Target, a DUF3263 domain-containing protein from Mycobacteriaceae (possibly a single domain of it): MLLQERETTMHLDWYDRGILTFVLGCATGAEPSNDASLAQFGITTPRVMRRFDAVLDAVRSHQFPLDDADLTLVHQAVDYRDHMPRTG

Starting design, a minibinder of 79 residues: SKTKIFNFPGFAIRYDPEDDTAYLFMKSGNPEEALEKLKSYLDSPEFKKDKEKRKLLKKILKILERRLKIYKAFLKKAA

Predicted complex (target, then binder):
Amino acid sequence: MLLQERETTMHLDWYDRGILTFVLGCATGAEPSNDASLAQFGITTPRVMRRFDAVLDAVRSHQFPLDDADLTLVHQAVDYRDHMPRTG
Amino acid sequence: SKTKIFNFPGFAIRYDPEDDTAYLFMKSGNPEEALEKLKSYLDSPEFKKDKEKRKLLKKILKILERRLKIYKAFLKKAA
């Protein structure tokens, strides 16, 4: 019910916001080290990258309206993923 | 396809069973408040009617609490 208000926005949780900013903080085309990923999130870099991708897919479903700051972060992350040199 | 969405006043949870992963979305941005409310809801009569849903949400609560603890420990270390 309360989530139905048009002016109510939501935030990414701190963990997922952290995942996005962590990956975006790497040089273009680089991946974070396993040591850094384990220190910050308790998971390996491959799992960080899977969660990065999954967070973007979760937001794409448009089930939870995000505030402008988190939406901007998500758009930056989508651009980053789309311009990665690695092919899927 | 098998993603589950749980909506509550002030927060929502998406659970992806494929990789046993949960996402928390919050009106306030305060995860402690949201998890405390989830604990409360799990003890309510409405949730006791559906044992499978309650069991899954208890698991999700543990996942989210563990992540919060890990991230807080990292922030402490990094500071």

The site comprised a target loop running from T9 to D13, helical surfaces around W14, Y15, F41 and R51, and a patch near A58 and F64. The binder's third strand paired with the loop, its first and third helices met the aromatic residues W14, Y15 and F41, and its first two strands reached toward F64. All structures were modeled, so every effect on binding described here is a prediction rather than a measurement. Replacements are always in the binder, and each mutant was made from, and compared with, the best design to that point, called the working design.

## Mutant 1: A22Q, R67M

With A22Q and R67M, the interaction was predicted to be undermined. Binder A22 had hydrogen-bonded through its backbone to target R51, while R67 in the third helix lay against target Y15, close to the like charge of R51. Methionine removed that charge, but the mutant could not be placed reliably on the target, leaving no new contacts to explain the loss.

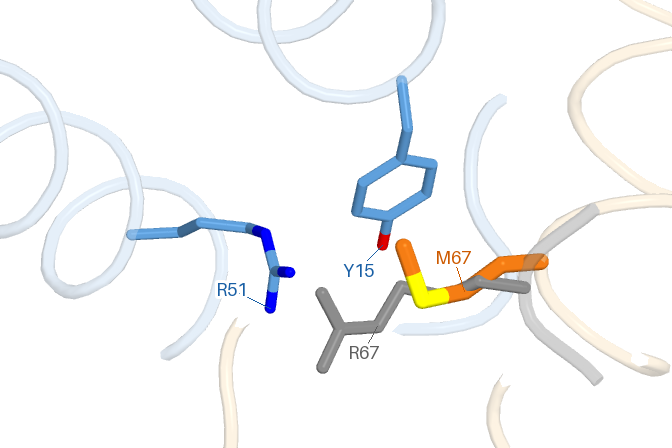
R67M near target Y15 and R51, with the old side chain in gray, the new one in orange and target residues in blue. Throughout, dashed lines are the polar contacts of just the one model drawn; the text counts only contacts that most of the models share.

## Mutant 2: N7L, R14Y

The computed outcome of N7L and R14Y was a less stable complex. Binder N7, on the first strand, had only grazed target F64, and R14, on the second, had rested on target A58. Both new side chains were more hydrophobic, yet no dependable binding arrangement emerged, and their effects could not be separated.

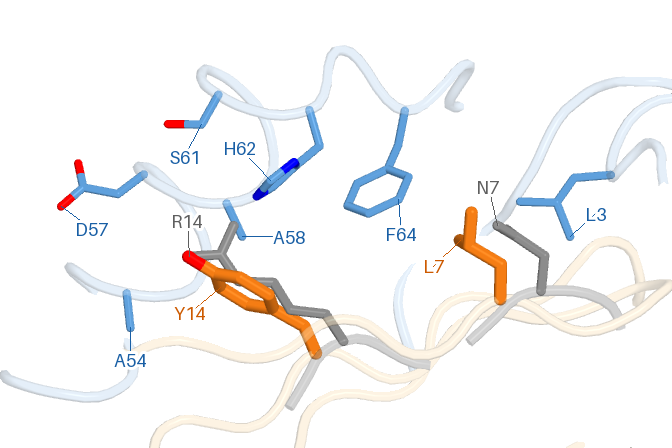
R14Y and N7L, with target A58, H62 and F64.

## Mutant 3: I5E, L24E

The I5E, L24E variant was predicted to reduce affinity. Binder I5 had packed against target Q63 and F64, and L24 had both touched target D13 and paired with its backbone. The mutant's position on the target was uncertain. A glutamate beside D13 would plausibly be repelled, and one beside F64 would make a poor substitute for a nonpolar contact.

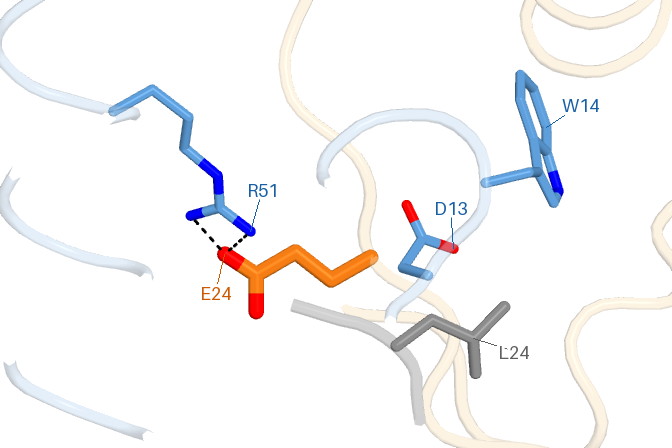
L24E, with target D13, W14 and R51.

## Mutant 4: M26P, R67H, F74M

Together, M26P, R67H and F74M pushed predicted binding sharply upward. At the end of the third strand, P26 gave up methionine's contact with target D13 but kept the backbone pairing with target H11 and added hydrogen bonding to it. H67 stayed against target Y15 without placing a full positive charge near R51, and M74 shifted from target A39 and Q40 onto F41.

Elsewhere, binder D19 formed a salt bridge with target R50, and the backbone of binder G29 bonded to target H11 and W14. Proline may have steadied the adjoining loop, although no replacement could be credited alone. This mutant became the working design.

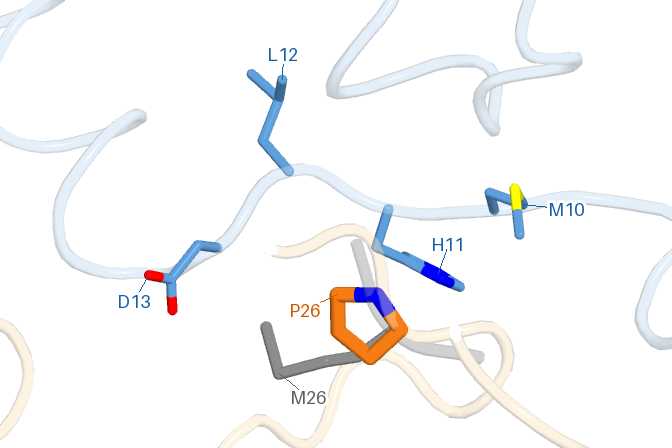
M26P beside target M10, H11, L12 and D13.

## Mutant 5: R14Y, P26K, N30I

In the model, R14Y, P26K and N30I rendered the binder far less sticky toward the target. Y14 kept arginine's hydrogen bond to target H62 and traded target A58 for F64, while I30 leaned on target W14, which asparagine had hardly reached. However, K26 retained only the backbone pairing with target H11, binder G29 lost its hydrogen bonds, and binder E32 left W14. The added packing apparently could not compensate for a disturbed loop.

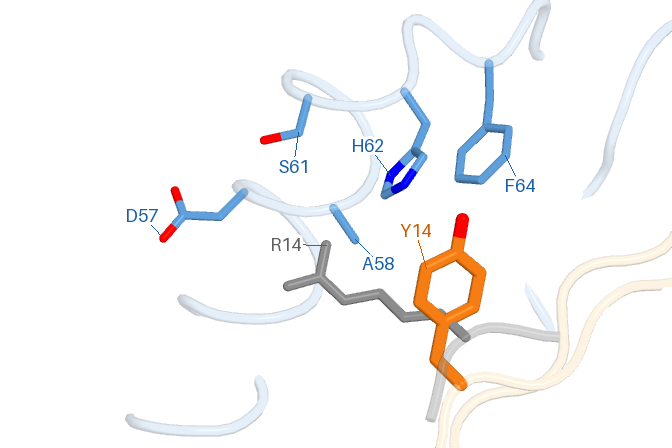
R14Y, with target A58, H62 and F64.

## Mutant 6: Y23D, L68K

For predicted binding, Y23D and L68K were strongly detrimental. Binder Y23, on the third strand, had covered target R51, A54 and V55. Aspartate made a salt bridge with R51 but abandoned the nonpolar pair and approached the like charge of target D16. K68 still touched target W14, as leucine had, though binder G29 and E32 lost hold of that residue. The salt bridge was probably a poor exchange for aromatic packing.

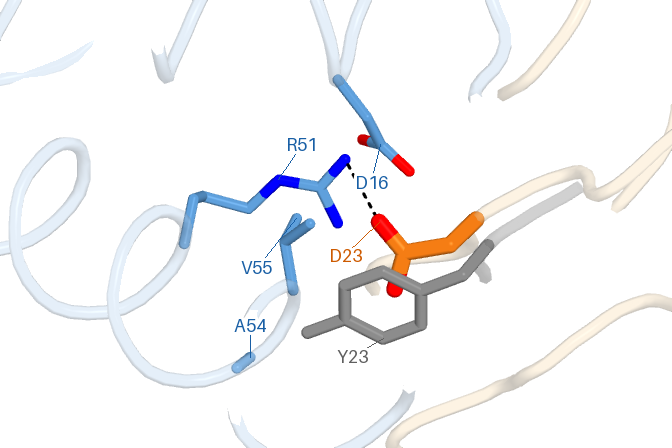
Y23D, with target D16, R51, A54 and V55.

## Mutant 7: F11Y, Y71M

With F11Y and Y71M, the modeled interaction was essentially undisturbed. Binder position 11 only brushed target M10 with either ring. In the third helix, M71 preserved tyrosine's contact with target W14 and also reached Y15, suggesting that a flexible nonpolar chain could serve here. With no clear gain, the working design was retained.

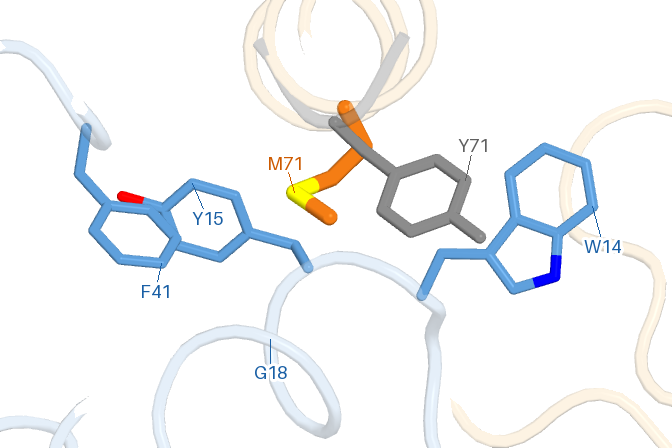
Y71M, with target W14, Y15 and F41.

## Mutant 8: H67E, M74Y

H67E and M74Y were computed to destabilize the complex greatly. E67 remained on target Y15 and gained a salt bridge with R51, but binder T21 lost its hydrogen bond to that arginine. Y74 lay on target Q40 instead of F41, and the backbone pairing between binder L24 and target D13 disappeared. The new charge pair seemed to come at the expense of the wider fit.

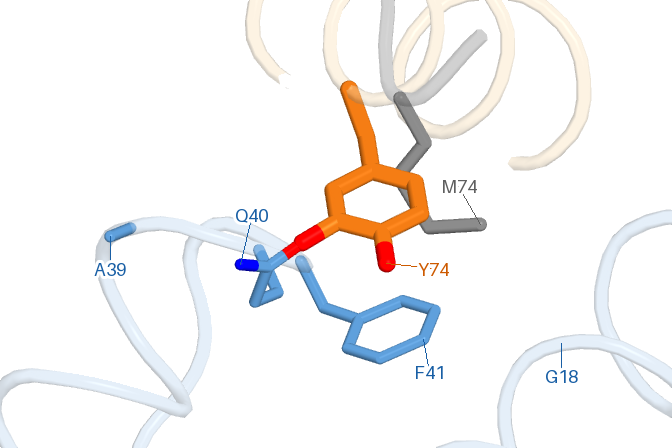
M74Y, with target A39, Q40 and F41.

## Mutant 9: F25T, G29T

The F25T, G29T variant was predicted to lower affinity severely. Binder F25 had packed on target L12 and F64, whereas the small threonine merely skimmed target M10. T29 lacked glycine's backbone hydrogen bonds to target H11 and W14, perhaps because a branched residue could not adopt the same loop shape. Binder Y23 also withdrew from target V55.

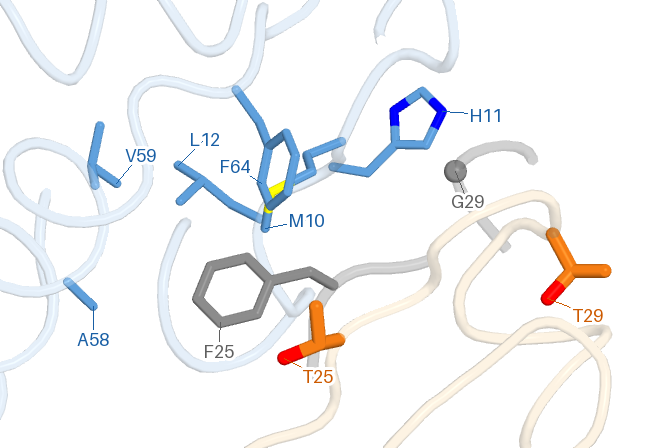
F25T and G29T, with target M10, H11, L12 and F64.

## Mutant 10: P31L, K77F

P31L and K77F drove expected binding steeply downward. Binder P31, in the first helix, had sat against target W14, and K77, in the third, had hydrogen-bonded to the backbone of target A39. Neither new residue made a lasting contact, and the pairing of binder L24 with target D13 was lost. Extra hydrophobic bulk apparently offered nothing without a surface to meet.

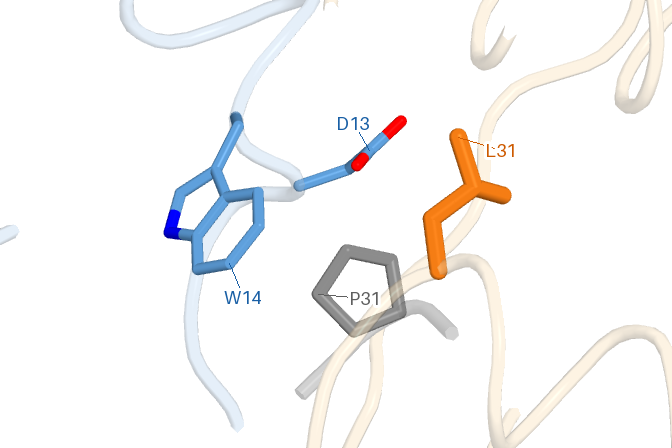
P31L, with target D13 and W14.

## Mutant 11: L24S, P26Q

L24S and P26Q left the modeled binder much less adherent to the target. S24 exchanged packing on target D13 for a hydrogen bond, and Q26 reached target W14, with both keeping their backbone pairing. Yet proline's additional bonding to target H11 vanished, as did the bonds from binder G29. The resemblance to mutant 5 suggested that P26 helped organize this loop.

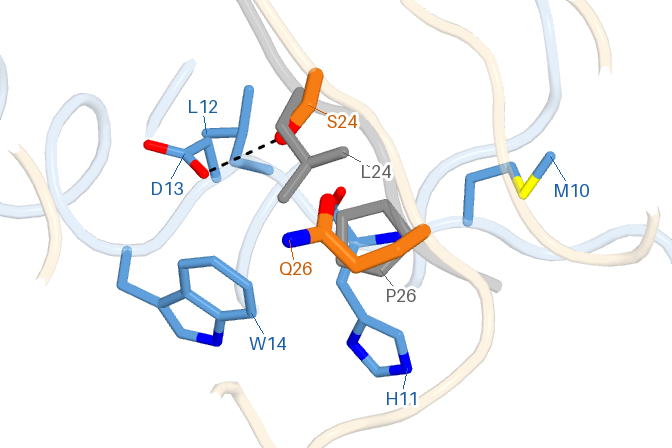
P26Q and L24S, with target H11, D13 and W14.

## Mutant 12: L24F, F25Y, I70L

L24F, F25Y and I70L were predicted to be highly detrimental to binding. F24 still paired with target D13, Y25 added target M10 to its L12 and F64 contacts, and L70 stayed on target Y15 and F41. Binder P26 lost some bonding to target H11, and binder I5 and R14 moved toward target F64. These modest changes did not readily explain so large a loss.

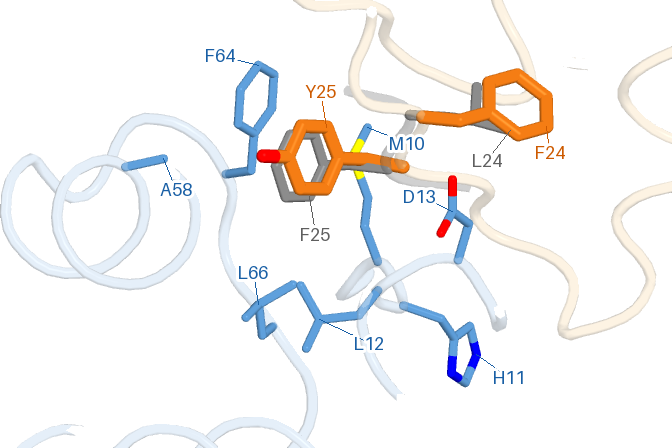
F25Y and L24F, with target M10, L12, D13 and F64.

## Mutant 13: K27S, I70V

With K27S and I70V, the predicted interaction was reinforced. In the binder loop, S27 gave up lysine's packing on target M10 but kept the backbone hydrogen bond to H11. V70 touched target Y15 and F41 just as isoleucine had, and binder R14 gained a hydrogen bond to target S61. Smaller side chains may have eased the fit, though the contacts gave no clear cause. Both replacements entered the working design.

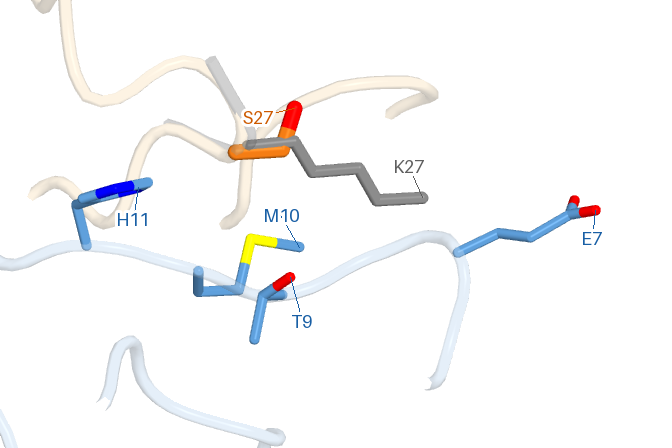
K27S, with target T9, M10 and H11.

## Mutant 14: F11W, L24E, Y71M

The modeled outcome of F11W, L24E and Y71M was a greatly destabilized complex. No credible placement was found to compare with the old contacts of binder F11 near target M10, L24 on target D13 and Y71 on target W14. Because Y71M had been tolerated in mutant 7 and L24E had also appeared in mutant 3, repulsion from D13 was a reasonable suspect, although the bulky W11 could have contributed.

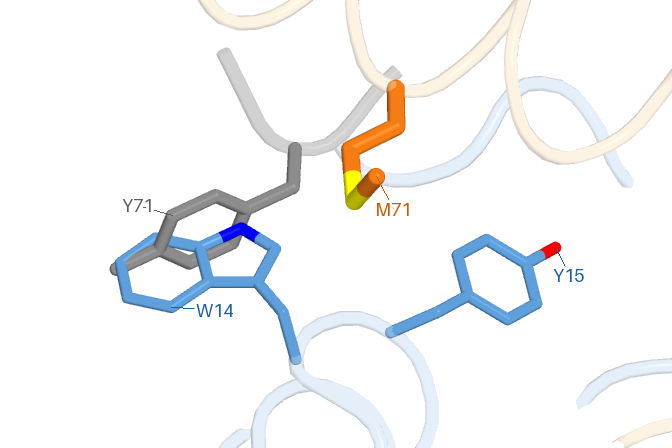
Y71M, with target W14 and Y15.

## Mutant 15: R14V, F25W, Y71F

The variant carrying R14V, F25W and Y71F was expected to have much lower affinity. Binder R14 had contacted target A58 and S61, F25 had lain on target L12 and F64, and Y71 on target W14. The mutant had no trustworthy bound structure. Tryptophan might have been too large at position 25, but the other replacements could not be excluded.

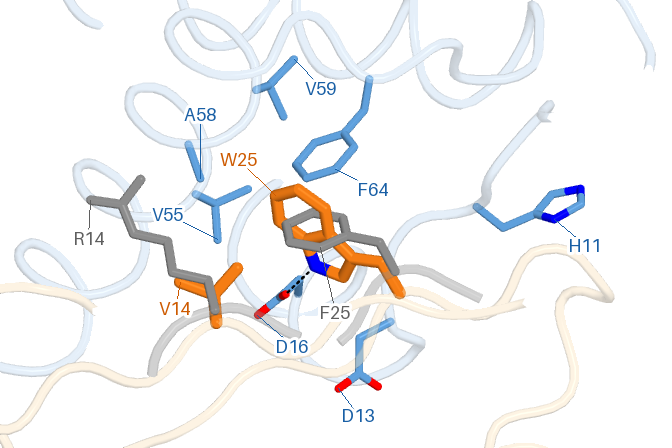
F25W and R14V, with target V55, A58, V59 and F64.

## Mutant 16: Y23F, P31R

Y23F and P31R sent computed binding far downward. F23 kept tyrosine's contacts with target R51, A54 and V55 and added A58. R31 left target W14 for a salt bridge with D13, while binder L24 lost its backbone pairing with D13 and G29 its bond to target H11. Since P31L had also accompanied a loss of that pairing, removing proline seemed the likelier cause.

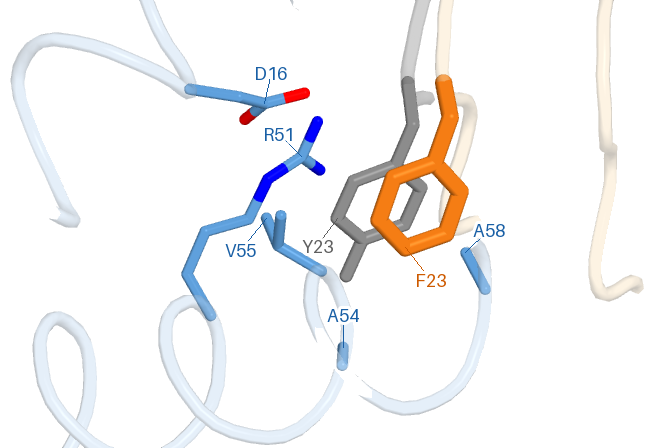
Y23F, with target R51, A54, V55 and A58.

## Mutant 17: A12I, R14L

A12I and R14L were predicted to make the binder stickier toward the target. On the second strand, alanine had scarcely reached target M10 and F64, whereas I12 packed against both, probably filling a nonpolar gap. L14 relinquished arginine's contacts with target A58 and S61 and settled on H62. The individual contributions were unresolved, and both replacements were carried into the working design.

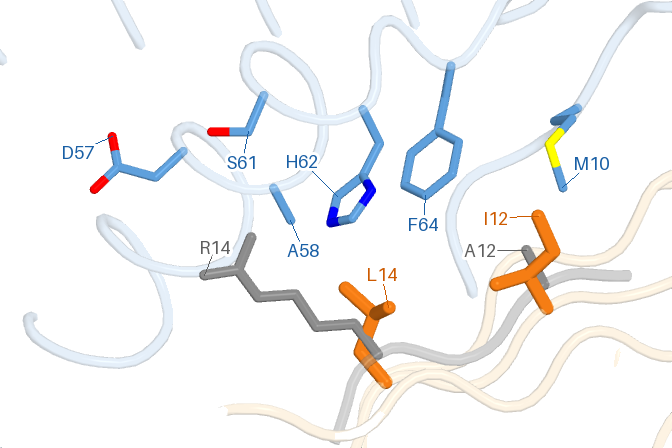
R14L and A12I, with target M10, A58, H62 and F64.

## Mutant 18: F25D, Y71M

For modeled binding, F25D and Y71M were very damaging. The mutant could not be positioned with confidence. Binder Y71 had lain on target W14, where methionine was earlier tolerated, so suspicion fell on position 25. Aspartate there would put a charge against the nonpolar target L12 and F64, which phenylalanine had covered.

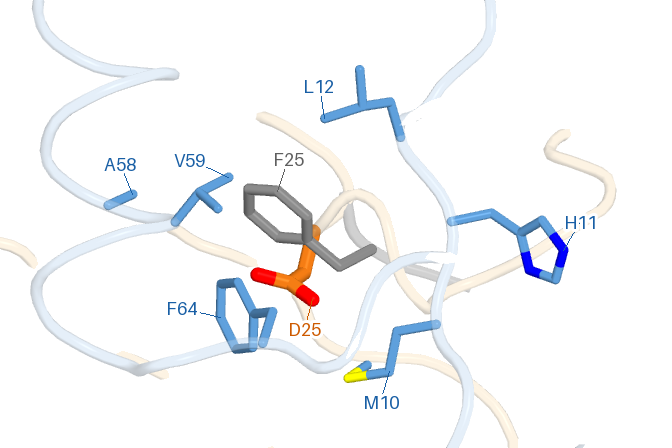
F25D laid onto the earlier design's pose, with target M10, L12 and F64.

## Mutant 19: H67Q, M74F

With H67Q and M74F, the predicted interaction was badly undermined. Q67 stayed on target Y15 and hydrogen-bonded to R51, but binder T21 lost its own bond to R51. F74 kept methionine's contact with target Q40 but not F41, and binder K77 released target A39. As in mutant 8, competition for R51 or a rigid ring at position 74 could have been responsible.

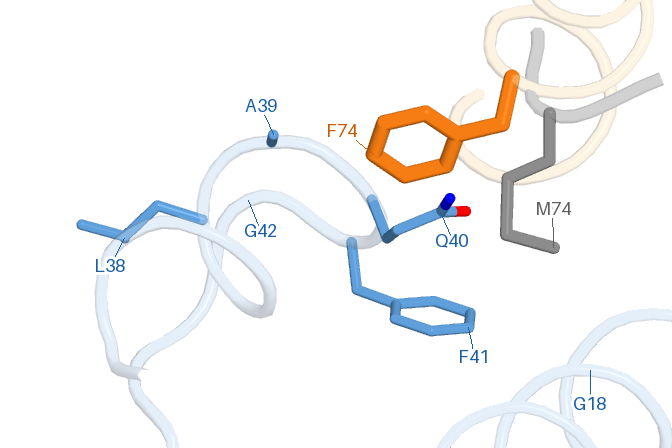
M74F, with target A39, Q40 and F41.

## The final design and the target's preferences

The best design was mutant 17: SKTKIFNFPGFIILYDPEDDTAYLFPSSGNPEEALEKLKSYLDSPEFKKDKEKRKLLKKILKILERHLKVYKAMLKKAA

It carried A12I, R14L, M26P, K27S, R67H, I70V and F74M. Its interface was modeled with confidence, and its predicted binding far exceeded that of the starting design.

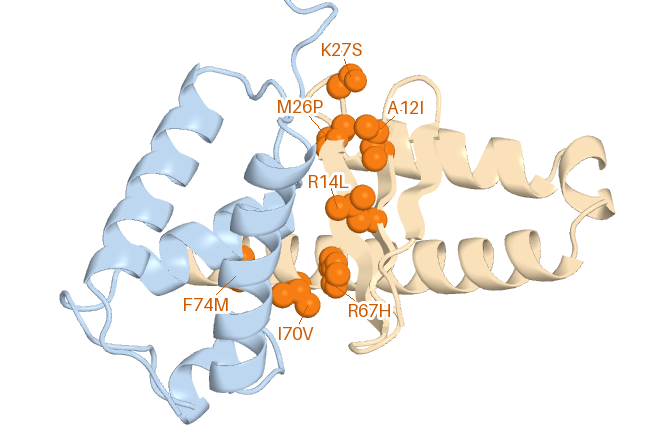
The final complex, with the target in pale blue, the binder in pale orange and side chains that differ from the start as orange spheres.

Because replacements were always combined, preferences at single positions remained inferences. The predictions favored a binder strand paired with target H11 and D13, with leucine at 24 and proline at 26, followed by serine at 27 and glycine at 29. They favored nonpolar cover for target M10, L12 and F64 from binder I12 and F25, leucine at 14 against target H62, and an aromatic ring at 23 over target R51, A54 and V55.

Target W14 was best met by binder P31, L68 and tyrosine or methionine at 71, and target Y15 and F41 by histidine at 67, a compact valine at 70 and a flexible methionine at 74. Binder D19, T21 and K77 supplied polar links to target R50, R51 and A39, respectively.

The predictions argued against acidic residues at binder positions 23 to 25, rings at 74, and replacing F25, G29 or either proline at 26 and 31. Above all, they disfavored new salt bridges or packing gained at the cost of the hydrogen bonds along the target loop or the nonpolar cover beside it.